Engineer: The target is the T6SS immunity protein Tdi1 C-terminal domain-containing protein from Sandaracinus amylolyticus, possibly just one domain of it.

Target: MSFRAYFARVTVSSDEILKDWRWLVGPSREVWRVTTWGDAMLRDRDGSIDLLDLSEGVLLRIGGSEADVERALERVEVQDEWLRASLVDRQARLGMRPGVDECLAYRVPPIFGAGFGPENVEVRPIVPHFAFTGQLMQQVKALPAGTQIARLTVDGNDPGTQAPKRPWWRFW

Starting antibody Fv: VH: QVQLQQSGPELVRPGVSVKISCKGSGYIYSLLGLHWVKQSHAESLEWIGVIYASFNSINYNQKFKDKATMTVDISSSTAYLELARLTSEDSAIYYCARIRRDSPGFAYWGQGTLVTVSS VL: DIVMTQTPKFLLVSAGDKVTITCKASQSVGYDLTWYQQKPGQSPKLLIYYADIRHAGVPDRFTGSGYGTDFTFTISTVQAEDLAVYFCQQYDNNSLTFGGGTKVEIK

How does this design sit?

Analyst: All structures and binding outcomes here are computed, not measured. Binder residues carry HC or LC, for heavy or light chain, and are numbered sequentially along each chain; unlabelled residues are the target's. HC Arg101 in CDR-H3 forms salt bridges with Asp39 and Asp53, while HC Phe55 in CDR-H2 rests on Ile111 and Val140. LC Tyr50 and LC Tyr91 lie against Phe116.

Engineer: What is the expected outcome of HC p.Arg100Ile + HC p.Asp102Phe + LC p.Leu96Lys?

Analyst: Binding likely improves, making this the running best. In CDR-H3, HC Ile100 trades a salt bridge with Asp80 for packing on Glu81. HC Asp102 pairs with Arg84 but sits near the acidic Asp53 and Glu56; phenylalanine plausibly relieves that repulsion while touching Ser55, Glu56 and Ile111. LC position 96 has no steady contact either way. No single change can take the credit.

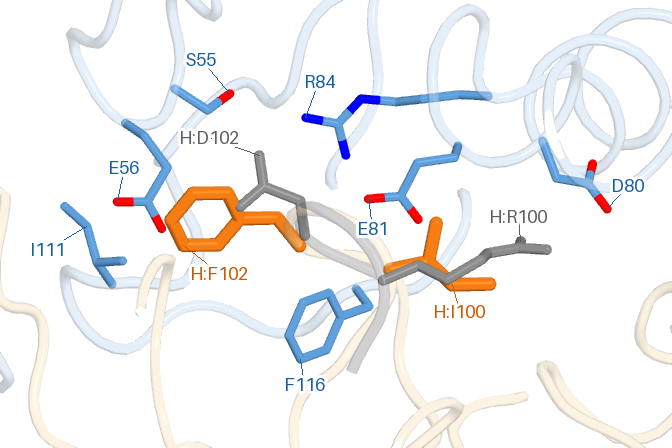
HC p.Asp102Phe + HC p.Arg100Ile near Glu56, Asp80, Glu81 and Ile111, with old side chains gray, new ones orange and target residues blue. Dashes in these pictures mark polar contacts in a single prediction; a bond that most other predictions lack is treated as absent in the text.

Engineer: Does HC p.Leu34Met + LC p.Tyr50Thr make a better binder?

Analyst: Yes, by prediction, and both carry forward. In CDR-L2, LC Thr50 gives up tyrosine's hydrogen bonds to Tyr106 and the Phe116 backbone, but gains one to Arg90 and still touches Phe116. HC position 34 in CDR-H1 has no steady contact before or after.

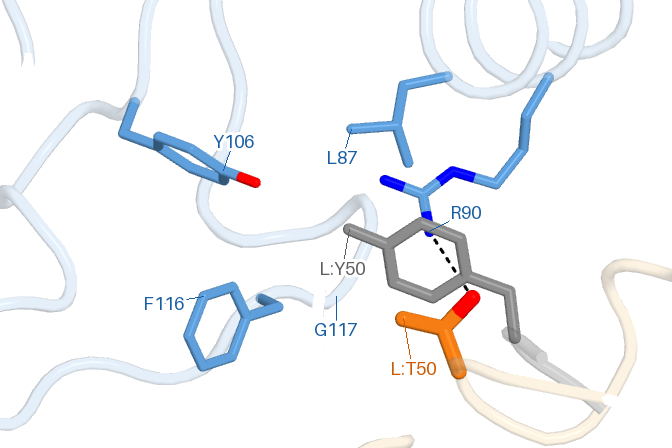
LC p.Tyr50Thr with Arg90, Tyr106 and Phe116.

Engineer: Should HC p.Leu32Val + HC p.Arg98Lys + LC p.Tyr31Leu go into affinity maturation?

Analyst: No; they are predicted to undermine binding. HC Val32 still touches Glu56, but HC Lys98 loses arginine's salt bridge with Glu81. In CDR-L1, LC Leu31 reaches only Pro118, whereas the ring spans Gly117 to Glu119. Either loss could matter.

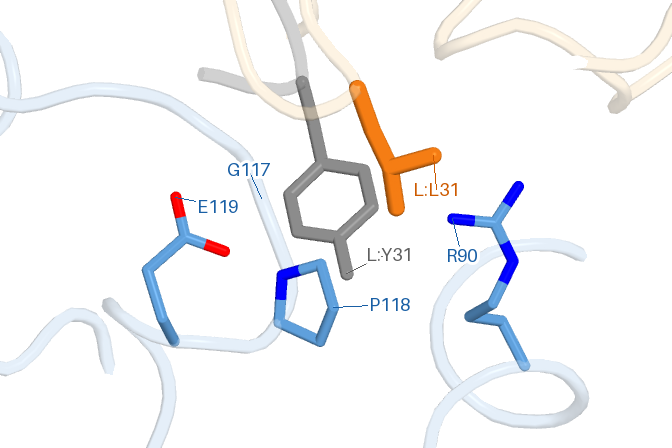
LC p.Tyr31Leu with Gly117, Pro118 and Glu119.

Engineer: With HC p.Ser54Gly + LC p.Thr50Ser, would binding get stronger?

Analyst: No, it is predicted to weaken greatly. HC Gly54 in CDR-H2 loses a backbone hydrogen bond to Lys141, perhaps through added flexibility. LC Ser50 keeps a hydroxyl, yet only grazes Arg90 and leaves Phe116.

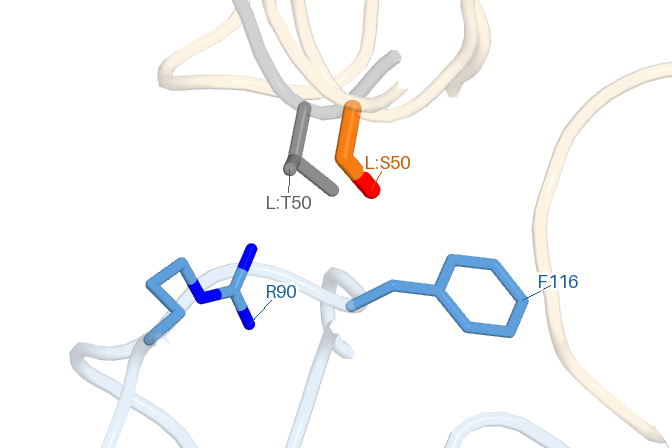
LC p.Thr50Ser with Arg90 and Phe116.

Engineer: Assume HC p.Tyr27Asn + LC p.Ile53Phe. Is binding predicted to drop?

Analyst: Yes, predicted to drop sharply. In CDR-H1, HC Asn27 loses the ring's packing on Trp82. In CDR-L2, LC Phe53 adds Ser86 and Arg93 to its Leu87 and Arg90 contacts, but LC Thr50 slips off Phe116. Lost aromatic packing or crowding could be responsible.

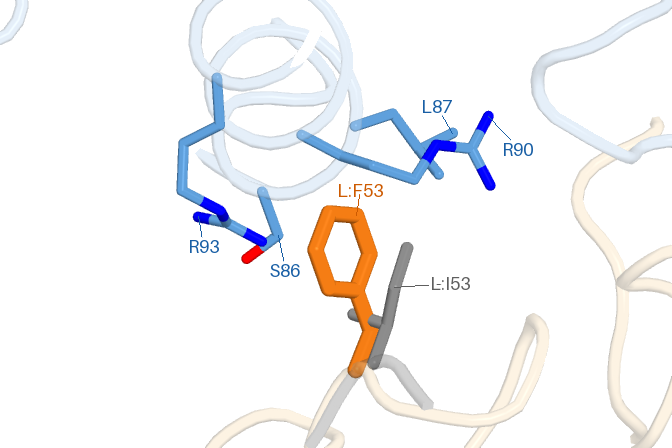
LC p.Ile53Phe with Ser86, Leu87, Arg90 and Arg93.

Engineer: Would you keep or drop HC p.Tyr27Leu + HC p.Asn56Gln + HC p.Pro104Leu?

Analyst: Drop it; predicted binding suffers badly. In the running best, these positions touch Trp82, Ala145 and Phe116 respectively, one from each heavy-chain loop. The new design has no reliable placement on the target, so its contacts cannot explain the loss.

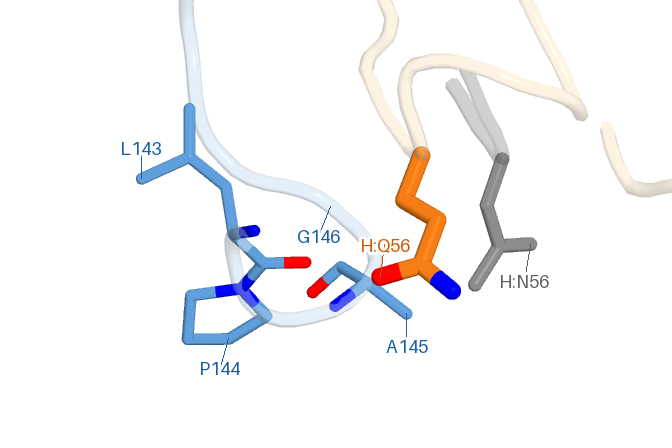
HC p.Asn56Gln with Ala145 and Gly146.

Engineer: How should HC p.Tyr52Arg compare with the running best?

Analyst: Binding is likely improved, so it stays. The CDR-H2 tyrosine only brushes Glu56, while arginine lies against Trp172 at the target's C-terminus, a pairing that suits a flat, cationic group. The binder also shifts and HC Asn56 leaves Ala145 and Gly146, so the gain may not be purely local.

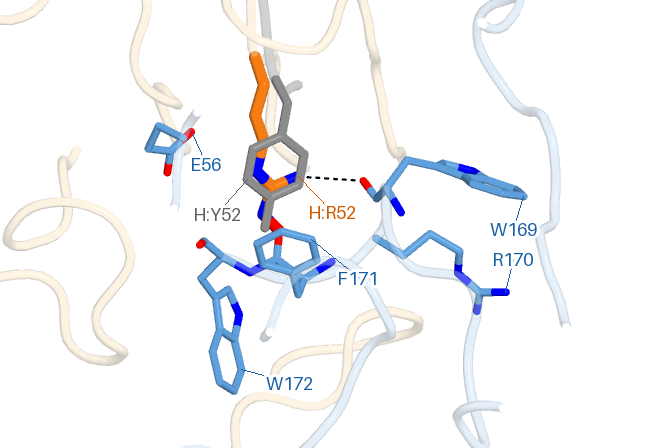
HC p.Tyr52Arg with Glu56 and Trp172.

Engineer: Is the binder any better with HC p.Ile99Thr?

Analyst: Yes, it is predicted to be, and this becomes the running best. The CDR-H3 isoleucine touches Trp172, whereas threonine has no steady contact. LC Asp32 picks up Gly115, but other contacts with the target's tail go, leaving the gain unexplained.

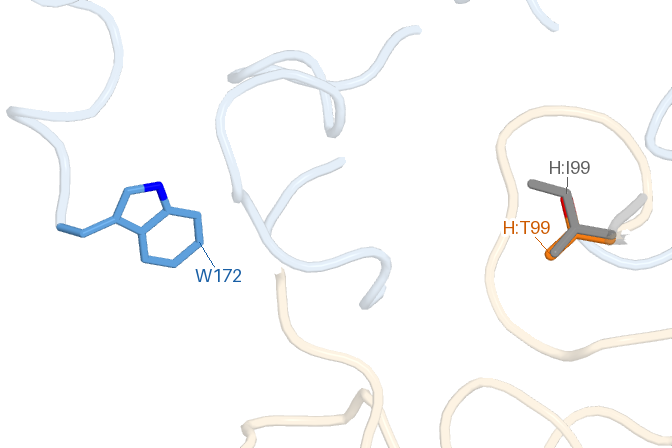
HC p.Ile99Thr with Trp172.

Engineer: Does HC p.Tyr29Ser + LC p.Ile53Val belong in the maturation round?

Analyst: Yes; the pair seems to boost predicted binding and carries forward. HC Ser29 largely releases Leu60, while nearby HC Tyr27 gains packing on Val78 and Trp82. LC Val53 keeps Leu87 and Arg90 and adds Ser86, and HC Arg52 gains a hydrogen bond to the Trp172 backbone. Smaller side chains may let neighbours settle.

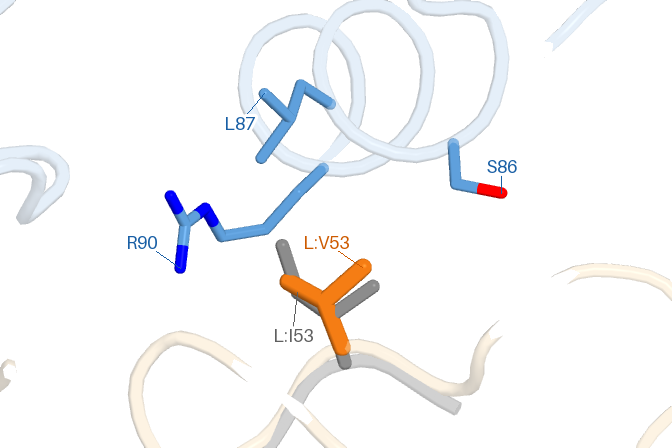
LC p.Ile53Val with Ser86, Leu87 and Arg90.

Engineer: If the binder carried LC p.Asn94Asp, would binding strengthen?

Analyst: No, predicted binding stays about the same, so the running best stands. This CDR-L3 position goes from skimming Arg170 to resting against it, but no salt bridge appears despite the opposite charges.

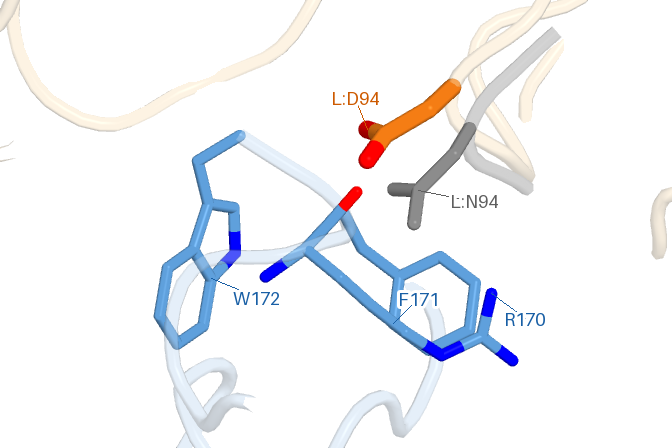
LC p.Asn94Asp with Arg170 and Trp172.

Engineer: Suppose LC p.Thr50Tyr is introduced. Does predicted binding fall or rise?

Analyst: It is predicted to fall steeply. The restored tyrosine touches Leu87, Phe116 and Gly117 and bonds to the Phe116 backbone. However, the hydrogen bond to Arg90 disappears, as does the one from LC Asp32 to Phe116. Threonine may fit because it holds both Arg90 and Phe116, as neither tyrosine nor serine does.

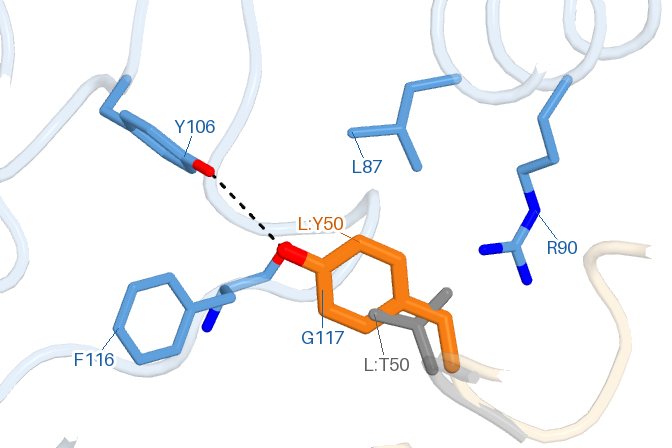
LC p.Thr50Tyr with Leu87, Arg90, Phe116 and Gly117.

Engineer: Keep LC p.Asp92Tyr, or drop it?

Analyst: Either way; predicted binding hardly shifts, and it is not carried forward. The CDR-L3 aspartate has no steady partner, while tyrosine gains packing and a backbone hydrogen bond with Arg166. That part of the tail seems to offer little.

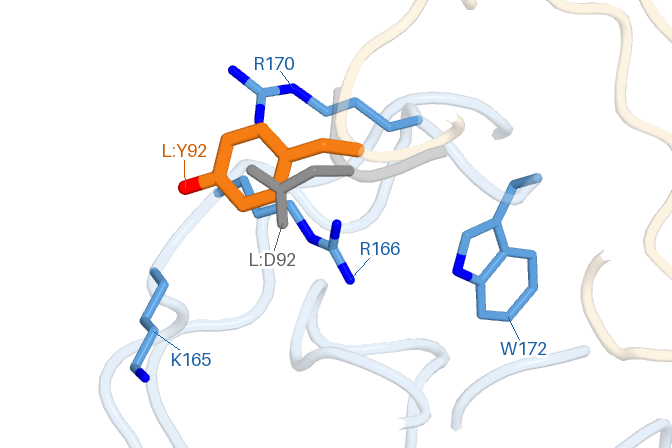
LC p.Asp92Tyr with Arg166 and Arg170.

Engineer: What do you expect from LC p.His55Phe?

Analyst: Binding is likely comparable to the running best, which stays. Either ring at this CDR-L2 position only grazes Asp80. Elsewhere, HC Phe102 swaps Phe116 for Phe171, apparently an even trade.

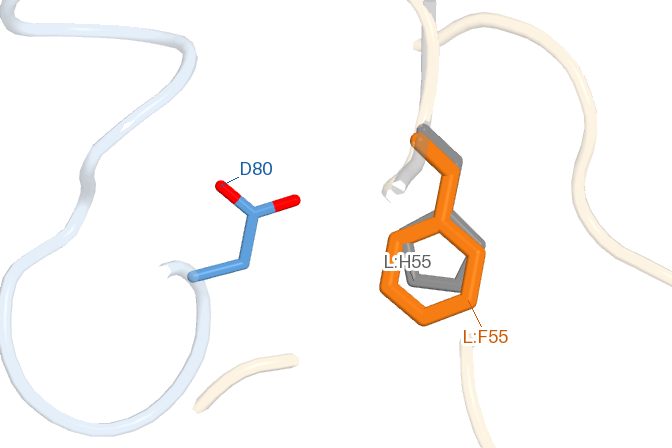
LC p.His55Phe with Asp80.

Engineer: Does LC p.Tyr31Arg make this a better binder?

Analyst: No, a worse one by prediction. Arginine keeps Gly117 and Pro118 and forms a salt bridge with Glu119, but LC Asp52 loses its own with Arg90. Together with the leucine design, this suggests a ring suits that loop.

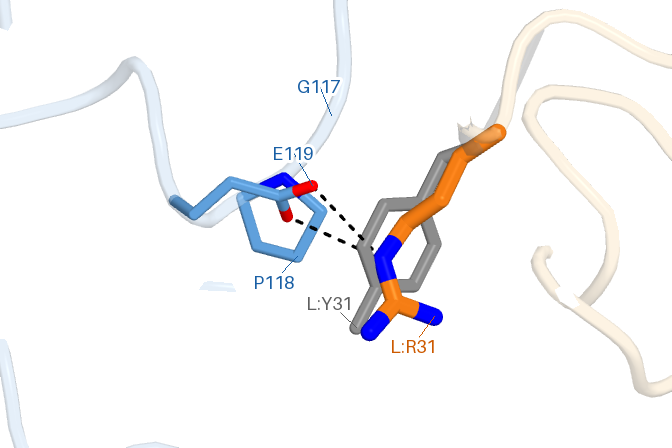
LC p.Tyr31Arg with Gly117, Pro118 and Glu119.

Engineer: Should HC p.Arg52Ile + HC p.Ile100Val go forward for maturation?

Analyst: No; they seem to undermine predicted binding severely. HC Val100 still touches Glu81, but HC Ile52 loses arginine's salt bridge with Glu56 and both its packing and hydrogen bond with Trp172. The binder shifts too. Losing arginine is the likelier cause, though it is not isolated here.

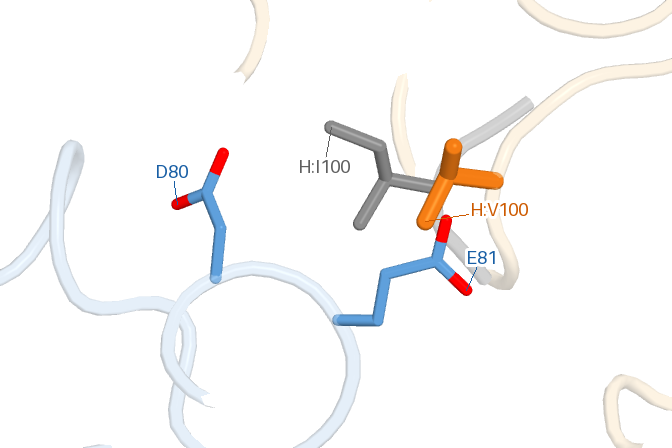
HC p.Ile100Val with Asp80 and Glu81.

Engineer: Would LC p.Asp32Trp strengthen binding?

Analyst: No, it is expected to weaken greatly instead. In CDR-L1, tryptophan covers Ala114 through Phe116 but loses aspartate's hydrogen bond to the Phe116 backbone. HC Phe102 and LC Thr50 both lose Phe116, suggesting that the bulk displaces them.

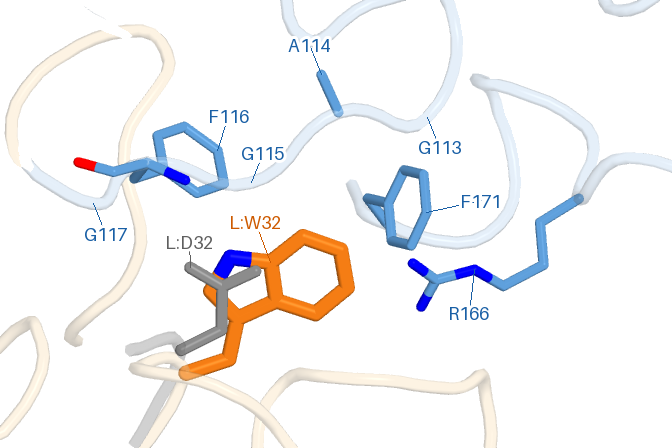
LC p.Asp32Trp with Ala114, Gly115 and Phe116.

Engineer: Assume HC p.Leu31Phe + HC p.Phe55Tyr. Is binding predicted to drop?

Analyst: Yes, predicted to drop. HC Phe31 in CDR-H1 loses leucine's contact with Val58. HC Tyr55 bonds to the Glu56 backbone but leaves Ile111, Met137 and Val140. A hydroxyl may suit that greasy patch poorly, though either change could contribute.

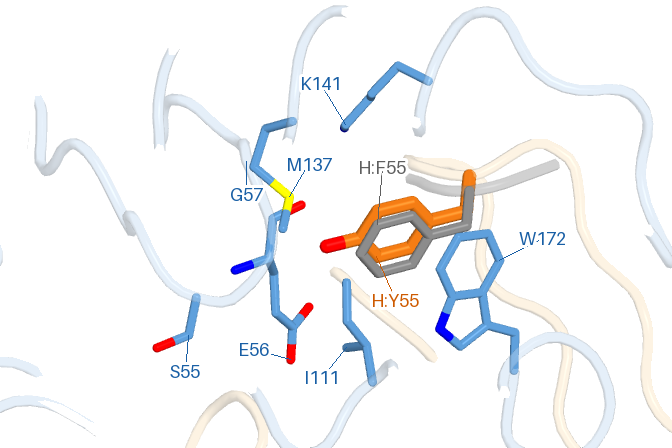
HC p.Phe55Tyr with Glu56, Ile111, Met137 and Lys141.

Engineer: Which design is best overall?

Analyst: The one with HC p.Tyr29Ser + HC p.Leu34Met + HC p.Tyr52Arg + HC p.Ile99Thr + HC p.Arg100Ile + HC p.Asp102Phe + LC p.Tyr50Thr + LC p.Ile53Val + LC p.Leu96Lys. It is predicted to bind far better than the start, with a confidently modelled interface.

Final design: VH: QVQLQQSGPELVRPGVSVKISCKGSGYISSLLGMHWVKQSHAESLEWIGVIRASFNSINYNQKFKDKATMTVDISSSTAYLELARLTSEDSAIYYCARTIRFSPGFAYWGQGTLVTVSS VL: DIVMTQTPKFLLVSAGDKVTITCKASQSVGYDLTWYQQKPGQSPKLLIYTADVRHAGVPDRFTGSGYGTDFTFTISTVQAEDLAVYFCQQYDNNSKTFGGGTKVEIK

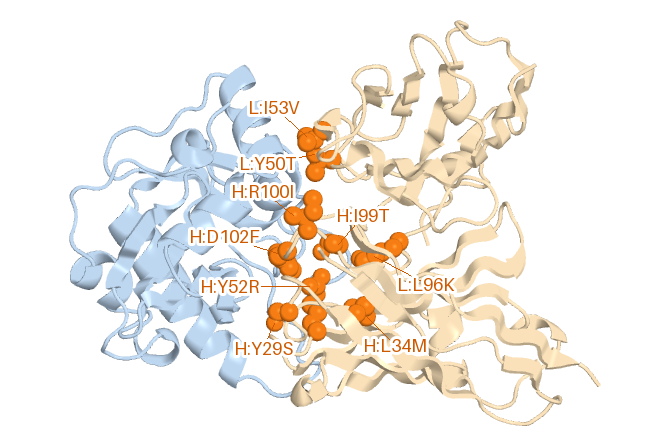
The final complex, with the target pale blue, the binder pale orange and side chains that differ from the start as orange spheres.

Engineer: What does this target want from a binder?

Analyst: The predictions favor positive charge at its acidic sites: HC Arg52 joins Glu56 to Trp172, and HC Arg101, never varied, pairs with Asp39 and Asp53. They favor designs with nonpolar rings at HC Phe55 and HC Phe102, both touching Ile111, and tyrosines at HC Tyr27 against Trp82 and LC Tyr31 along Gly117 to Glu119. Around Phe116 and Arg90, they favor compact side chains: LC Asp32 and LC Thr50 for hydrogen bonds, and LC Val53 for packing.

They argue against bulk at LC positions 32 and 50 and, less certainly because the changes come in groups, against a hydroxyl on HC Phe55 or glycine in place of HC Ser54. Extra contacts at Arg166 and Arg170 bring no clear predicted gain, and a new contact tends to disappoint when it costs the neighbours theirs.